# Designing an antibody Fv against a Bacteroidota transposase

The target is a Bacteroidota protein annotated as "transposase and inactivated derivatives", possibly a single domain of it: MAYNKKGYYKRAKALQELTARYYEPERHDRCYKWVWRKYVYPQFGICYHSYLRYLHTAVPGEAL

The starting Fv, with heavy chain (HC) and light chain (LC) each numbered sequentially, is: VH: EVQLQQSGVELVRAGSSVKMSCKASGYTFTDSSINWVKQRPGQGLEWIGYNNPGSGYTAYNEKFKGKTTLTVDKSSSTAYMQLRSLTSEDSAVYFCARVPTRQVINAMDYWGQGTTLTVSS VL: DIQMTQIPSSLSASLGDRVSISCRASQDIDVDLNWYQQKPDGTIKLLIYFADFLQSGVPSRFSGSGSGTDYSLTISNLEQEDIATYFCQQHDGLPYTFGGGTKLEIK

A model of the two together, with the target as the first chain:
Amino acid sequence: MAYNKKGYYKRAKALQELTARYYEPERHDRCYKWVWRKYVYPQFGICYHSYLRYLHTAVPGEAL
Amino acid sequence: EVQLQQSGVELVRAGSSVKMSCKASGYTFTDSSINWVKQRPGQGLEWIGYNNPGSGYTAYNEKFKGKTTLTVDKSSSTAYMQLRSLTSEDSAVYFCARVPTRQVINAMDYWGQGTTLTVSS
Amino acid sequence: DIQMTQIPSSLSASLGDRVSISCRASQDIDVDLNWYQQKPDGTIKLLIYFADFLQSGVPSRFSGSGSGTDYSLTISNLEQEDIATYFCQQHDGLPYTFGGGTKLEIK
């Protein structure tokens, strides 16, 4: 599904910030898939692979 | 650039212990875990475990838990693996590899050159 | 433990060919899969992570695909430097486990 670039980057930033809140790098039981299952899928309805693509998106920032 | 420099070839007697090293450079040591992998000739790769230098957390493959001890020295950016009660089954190449914890990779993105261990009777 | 079955165990191909290597997990690992290359001198490097993300510095003729239990690595336009053994690895569960490897030779 095609989205405008600004909306896509806004979602990417939101998911990256949410992930930074809950992801614990030393804990396998707090991995990206756990964050996705517990916080991302219920709120955003996107599949795990799409979530990973948002996390890899370089968000262009005039102010970033 | 990221580099993991492993200690050299080890020739040791059965029943003894060995401690091999993995020195990291080119990145912040505490921003990655150090993973250890065993490769026997003609065999695949086996994950041994990892140590997270930032937290001190260590996880082991249960298969290796009584055989190995994983430690780090943050001041020298060096990870260590000790193997004890050596047998011929421990003869292998042992790799260290980092898994970044600040990037969305969750993969061993840089590997050491490997340490060859030969256990003689 | 999650078992990783890799097929074929070896293959022989010509320069310029397109080849694919299969990796199957004993349970759904939902793209928690990496691909590594081990050169004949023993050195190992990451090629693909999360099933289809290309690692920086890796040529685009390498690609990954798959979902669920079934994954593949595709190498297009084979070059001499692609002589290596290829391994898949899952990170959905501990212990992390590898496929048995695929040794690629160029005829």

All structures and mutational effects described here come from computation, and none has been measured experimentally.

## The E26 loop and the H49–H56 helix of the target

The first candidate combines HC Y50R with LC Y49F and is predicted to strengthen binding. HC Y50, in CDR-H2, only grazes target E26 and H28, whereas arginine offers E26 a complementary charge, forming a salt bridge and a hydrogen bond to its backbone. HC S33 and N52 also gain hydrogen bonds to E26. The LC framework residue 49 still packs against target H56 without its hydroxyl. Both mutations enter the parent sequence, the best design so far, on which the next candidate is built.

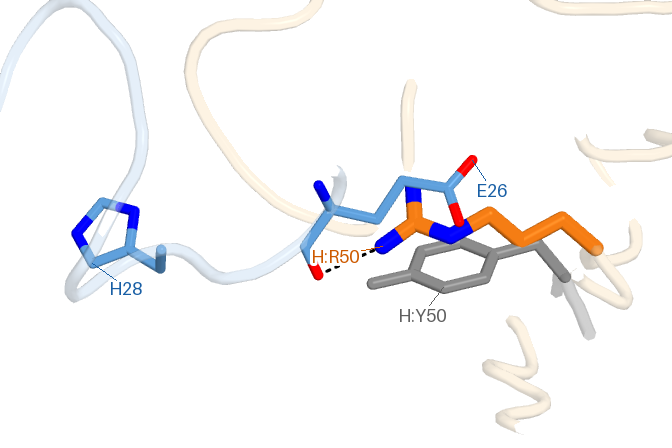
HC Y50R near target E26 and H28, with the old side chain in gray, the new one in orange and target residues in blue. These views use one predicted model apiece and draw its polar contacts as dashes; the text counts only contacts that most of the models share.

The CDR-L2 pair LC F50T and D52K ranks far worse and yields no reliable model of the complex. In the parent sequence, LC F50 lies against target L52 and H56, while LC D52 hydrogen-bonds to target H49 and forms a salt bridge with R53. Threonine probably covers too little surface, and lysine would set like charges together.

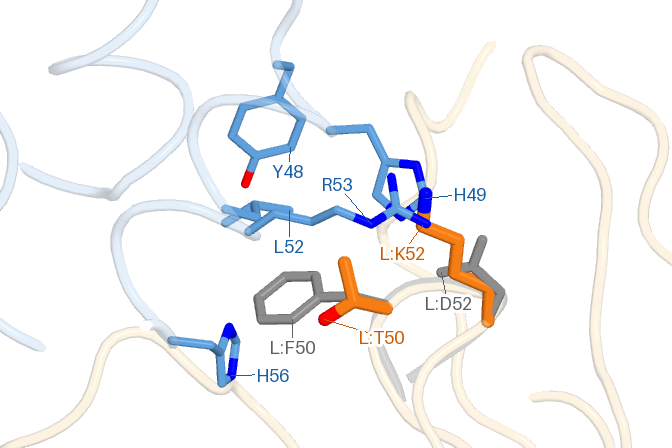
LC F50T and D52K, overlaid on the parent pose, with target H49, L52, R53 and H56.

Together, LC V31T, F49N, F50V and F53W are predicted to diminish binding sharply. The original residues form a nonpolar patch over target Y48, H49, L52, R53 and H56. Making it smaller or more polar in some places and bulkier in another may spoil the fit, but no dependable pose emerges to show how.

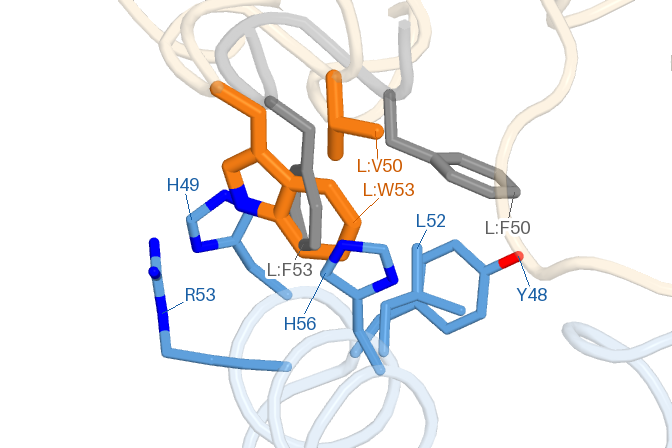
LC F53W and F50V beside target H49, L52, R53 and H56.

A candidate carrying HC N106R and LC V31I is predicted to stabilize the complex. In CDR-H3, arginine keeps the asparagine's packing against target Y32 and adds a salt bridge to E26. In CDR-L1, isoleucine retains contact with target Y48 and H49, and its extra carbon reaches L52. Either extension could account for the gain, and both pass into the parent sequence.

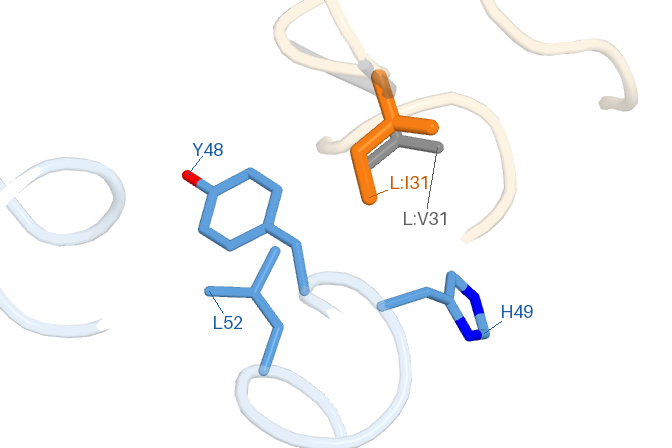
LC V31I beside target Y48, H49 and L52.

## CDR-H3 and framework position LC 49

HC R50Y, V99I and Q103F, combined with LC F49Y, rank worse. HC Y50 keeps the hydrogen bond to the backbone of target E26 but cannot form a salt bridge, and HC S33, N52 and R106 lose their bonds to E26 as well. HC I99 makes no lasting contact. New hydrogen bonds, from the HC F103 backbone to target Y32 and from LC Y49 to target H56, apparently fail to compensate. The parent sequence is retained.

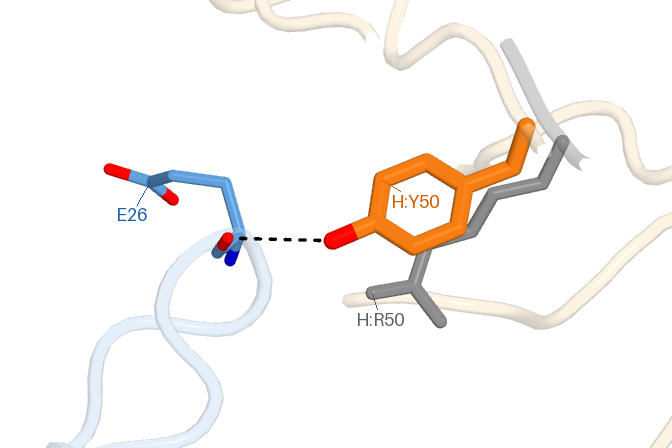
HC R50Y beside target E26.

HC T101H with Q103E leaves the ranking essentially unchanged. Histidine rests on target P25 as threonine does, and HC 103 remains at the margin of the interface. HC R106 gains hydrogen bonds to target Y23 and the P25 backbone, while HC R50 loses its salt bridge to E26. These shifts may cancel, and the mutations are not kept.

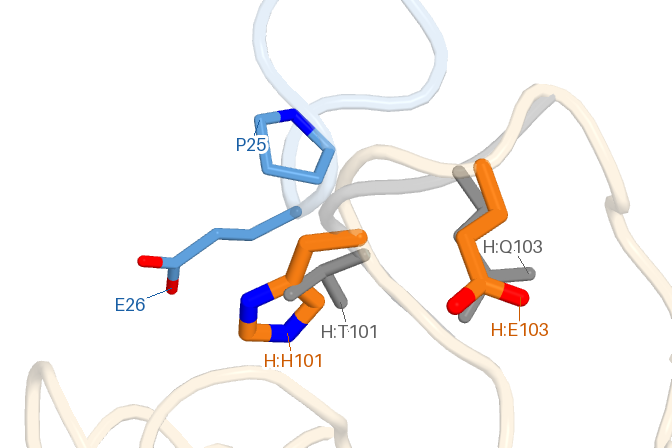
HC T101H and Q103E with target P25 and E26.

Pairing HC T101K with LC F49S is predicted to weaken binding greatly. Lysine still packs on target P25, but serine loses the ring's contact with target H56. HC R50 and R106 shift much as they do in the preceding, neutral candidate. That comparison points toward the missing aromatic ring, although a cost from the lysine cannot be excluded.

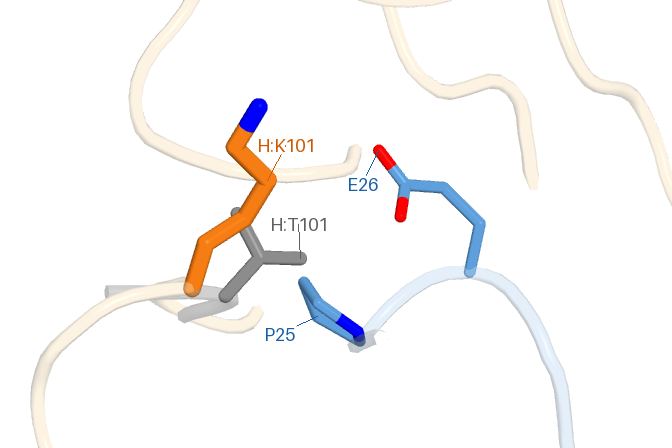
HC T101K with target P25 and E26.

## The light-chain surface and HC 50

LC F53L and D92G are predicted to destabilize the complex severely. The ring of LC F53 spans target L52, R53 and H56, and LC D92, in CDR-L3, forms a salt bridge with target K33. Leucine lacks the flat face and glycine lacks the charge. No credible pose is found, so these remain plausible causes only.

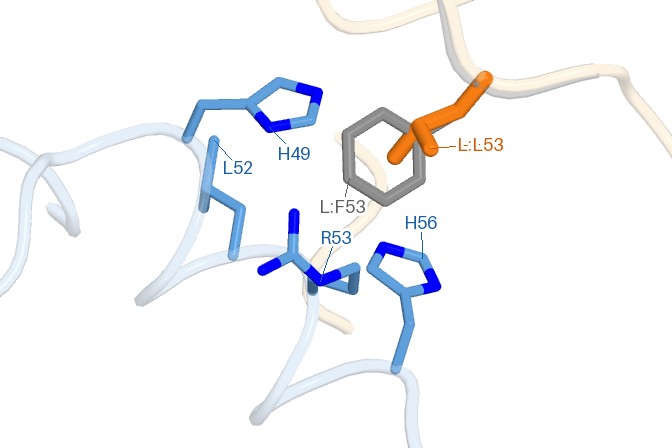
LC F53L, overlaid on the parent pose, with target H49, L52, R53 and H56.

The next candidate, HC R50I with LC I31L, ranks far below the parent sequence, and its placement is uncertain. Isoleucine cannot supply the arginine's polar bonds to target E26. Leucine has the volume of LC I31 but branches differently, which may matter against target Y48, H49 and L52.

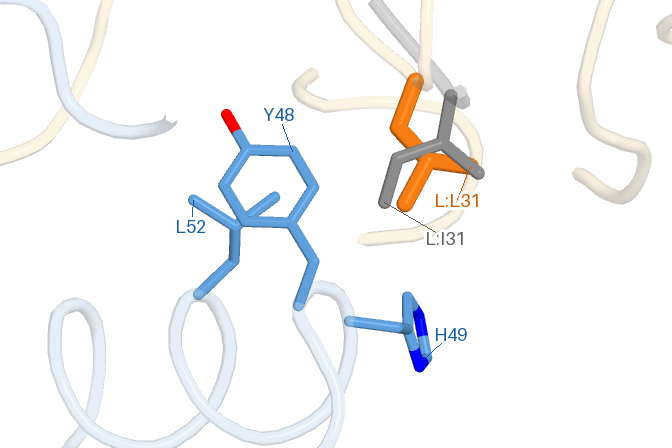
LC I31L beside target Y48, H49 and L52.

Combining HC R50Y and I105F with LC F49Y and F50L is predicted to diminish binding substantially, and no trustworthy pose results. The two tyrosines also occur in the starting design, which does have a defined interface. Suspicion therefore falls more on removing the LC F50 ring from target L52, or on adding bulk at HC 105, which has no persistent target contact.

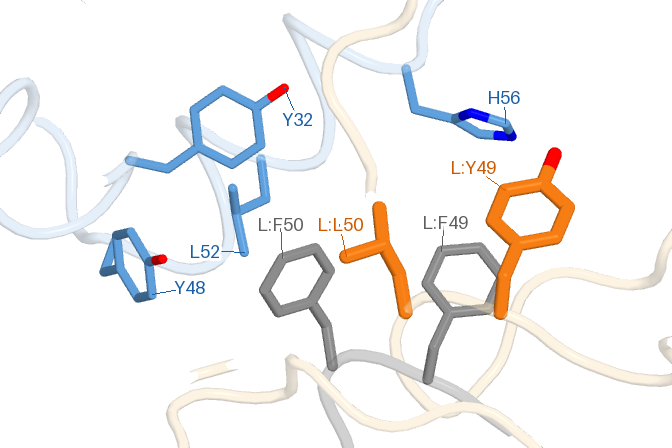
LC F50L and F49Y with target Y32, L52 and H56.

HC R50S and I105L, together with LC I31T and D92P, also rank much worse. The mutations remove charges that face target E26 and K33 and put a hydroxyl into the nonpolar contact with Y48, H49 and L52. Proline may additionally distort CDR-L3. The model is too uncertain to separate these effects.

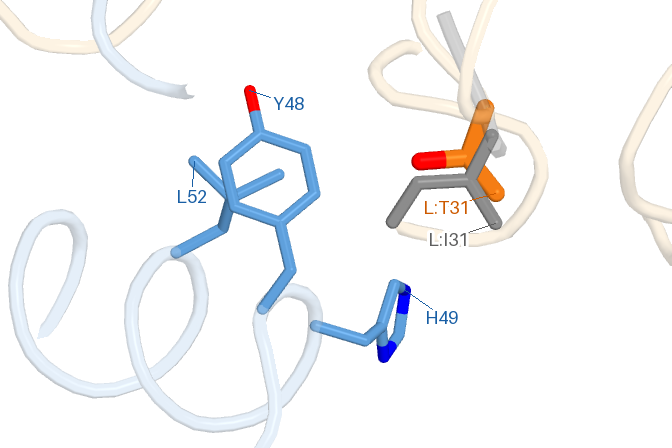
LC I31T beside target Y48, H49 and L52.

For HC R50Y with LC F50V, D52E and F53L, the prediction is much weaker binding, with no well-defined pose. Both CDR-L2 rings over target L52 become aliphatic, and HC 50 loses its charge. Glutamate preserves the charge of LC D52, though its extra length may misplace the hydrogen bond to target H49.

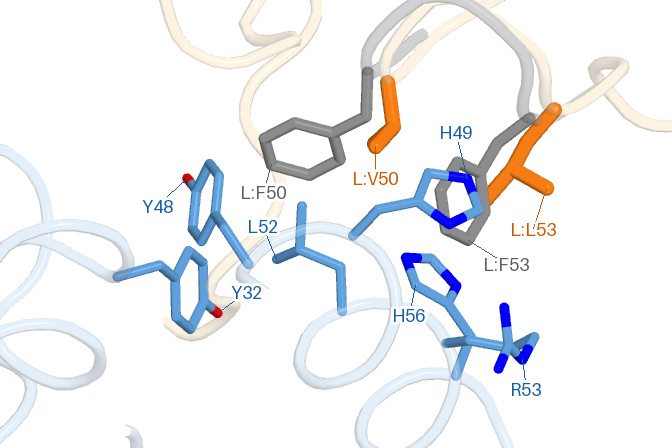
LC F53L and F50V, overlaid on the parent pose, with target Y32, L52, R53 and H56.

## The heavy-chain loops and CDR-L2

HC V104Y with LC F53S is predicted to destabilize the complex strongly. HC V104 nestles among target Y32, L55 and H56, and its backbone hydrogen-bonds to H56. Tyrosine may be too large for this site, while serine is probably too small to replace LC F53 on the adjacent helix surface. Neither idea can be checked, since the candidate has no reliable pose.

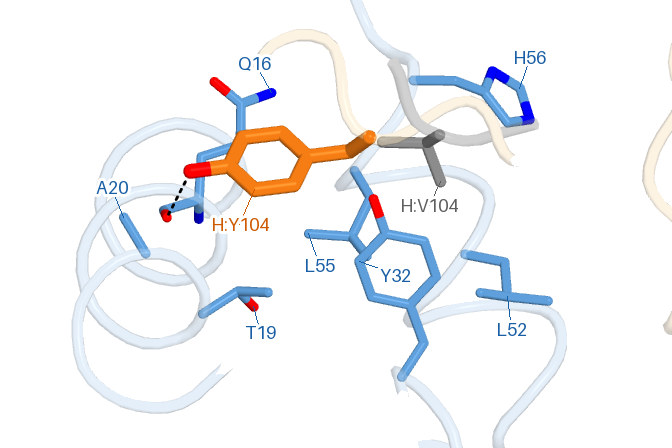
HC V104Y among target Y32, L52, L55 and H56.

HC N52G with T101H is predicted to boost binding. Glycine gives up the asparagine's hydrogen bond to target E26, but histidine forms its own and packs against both P25 and E26. HC R106 gains hydrogen bonds to target Y23 and the P25 backbone. T101H brings no gain when paired with Q103E, so the room left by glycine may be what lets the histidine engage E26. This candidate becomes the parent sequence.

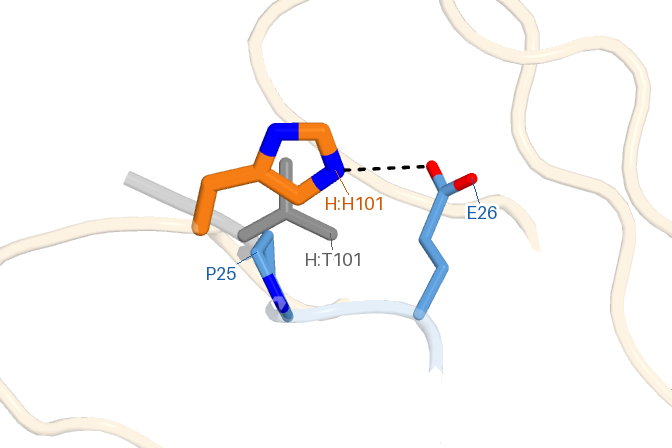
HC T101H with target P25 and E26.

HC R102K and I105V make no appreciable difference to the ranking. Neither CDR-H3 position holds a steady contact with the target before or after, and both mutations preserve the side chain's character. The parent sequence stays as it is.

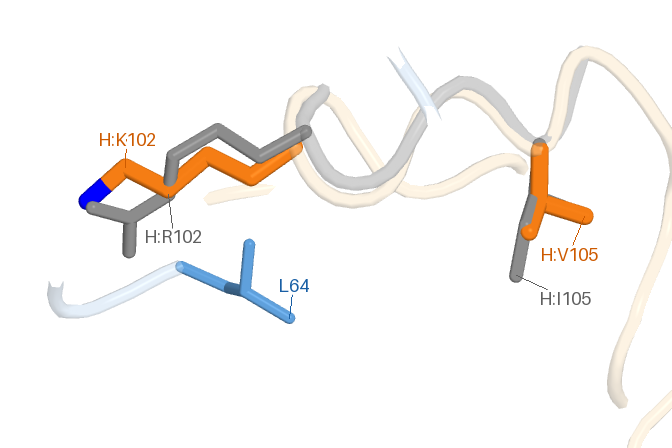
HC R102K and I105V, shown with target L64.

A candidate with HC R50Y, P53A, S55A and Q103E ranks better. In the parent sequence, HC R50 now contributes only a hydrogen bond to the backbone of target E26. Tyrosine keeps that bond, adds another to the target H28 backbone and packs against E26. Although the HC S55 and H101 hydrogen bonds to E26 disappear, the backbone of HC G54, A55, G56 and Y57 now bonds to it. HC A53 and E103 scarcely touch the target.

Backbone NH groups suit a carboxylate well, and replacing proline may help CDR-H2 arrange them around E26. This altered setting could explain why R50Y appears in both a worse and a better candidate. All four mutations are carried forward.

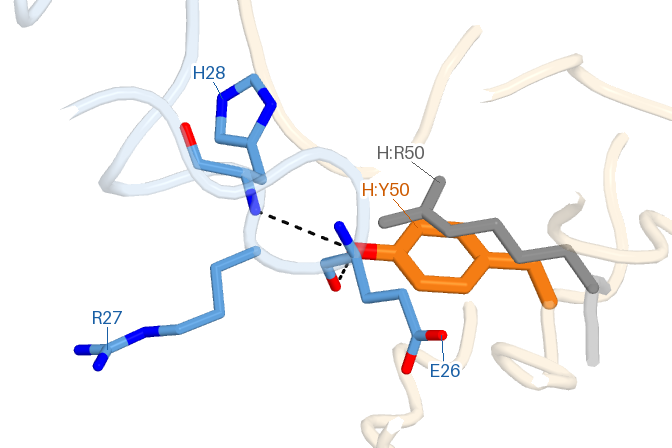
HC R50Y with target E26, R27 and H28.

HC G52A plus LC F53D ranks far worse, with no convincing pose. The added methyl group might crowd the CDR-H2 turn around target E26. Aspartate could in principle pair with target R53, but it sacrifices the ring's packing on L52, R53 and H56.

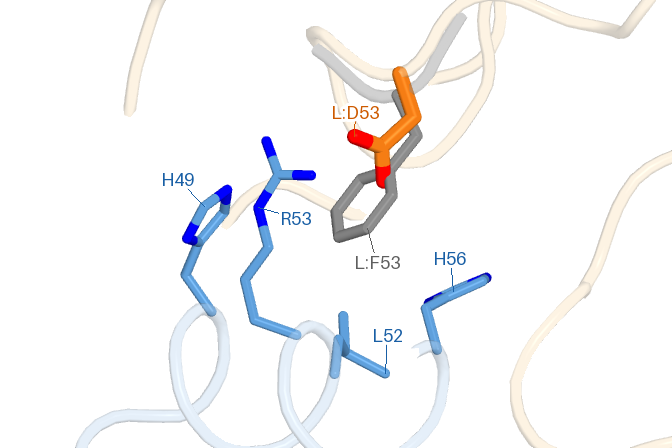
LC F53D, overlaid on the parent pose, with target H49, L52, R53 and H56.

## The light chain around target K33 and H28

LC D30N, D32N, F53L and Y96W are together predicted to weaken binding drastically. Both aspartates lie against target K33 and Y48, with LC D32 forming a salt bridge to the former and a hydrogen bond to the latter. Asparagine keeps their shape but removes their charge. Tryptophan lacks the hydroxyl of LC Y96, which hydrogen-bonds to target H28, and the LC F53 ring is lost again. The pose is unresolved, and the mutations are discarded.

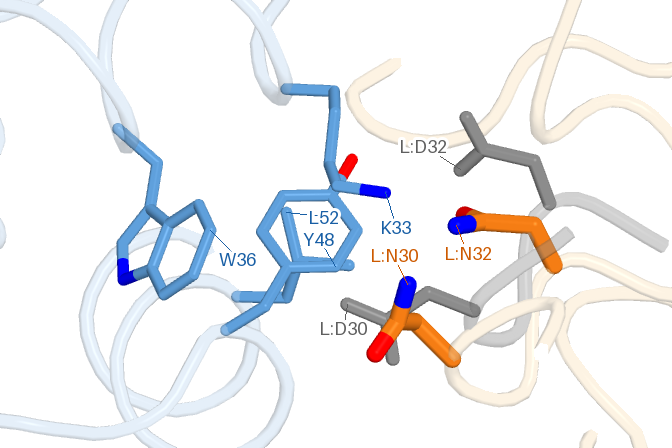
LC D30N and D32N with target K33, W36, Y48 and L52.

## What the target wants from a binder

The best design overall is the candidate that introduces HC R50Y, P53A, S55A and Q103E: VH: EVQLQQSGVELVRAGSSVKMSCKASGYTFTDSSINWVKQRPGQGLEWIGYNGAGAGYTAYNEKFKGKTTLTVDKSSSTAYMQLRSLTSEDSAVYFCARVPHREVIRAMDYWGQGTTLTVSS VL: DIQMTQIPSSLSASLGDRVSISCRASQDIDIDLNWYQQKPDGTIKLLIFFADFLQSGVPSRFSGSGSGTDYSLTISNLEQEDIATYFCQQHDGLPYTFGGGTKLEIK

It ranks far better than the starting Fv, and its interface is predicted with confidence. Its net mutations are HC N52G, P53A, S55A, T101H, Q103E and N106R, and LC V31I and Y49F.

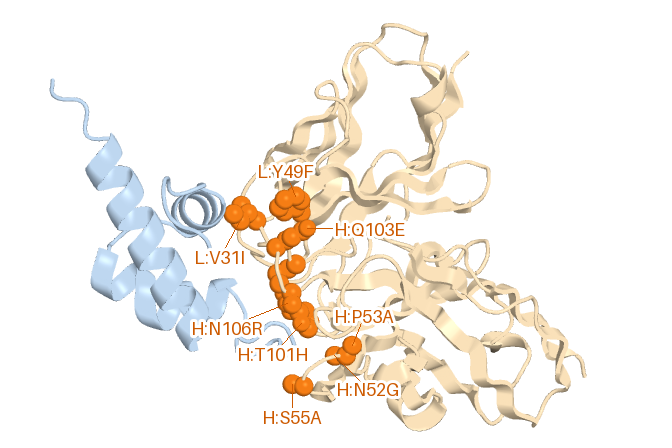
The final complex, with the target in pale blue, the binder in pale orange and side chains that differ from the start as orange spheres.

At the target's Y23–H28 loop, the predictions favor hydrogen-bond donors around E26. The backbone of HC 54–57 provides them, in a loop with small residues at HC 52, 53 and 55. HC 50 suits a long polar side chain, arginine or tyrosine depending on its neighbors, while HC H101 and R106 contact P25 and LC Y96 engages H28.

On the target helices, the predictions favor aromatic rings at LC 49, 50 and 53, and compact, branched nonpolar residues at LC 31 and HC 104. They also favor aspartates at LC 32 and 92 facing target K33, and at LC 52 facing H49 and R53. HC 102, 103 and 105 contribute little direct contact and appear to tolerate modest changes.

The changes to avoid are replacing those rings with nonaromatic residues, removing or reversing those negative charges, and enlarging HC V104. Every candidate that does so ranks far worse. Because each carries several mutations, the evidence is firmer for preserving these patches as a whole than for any single residue.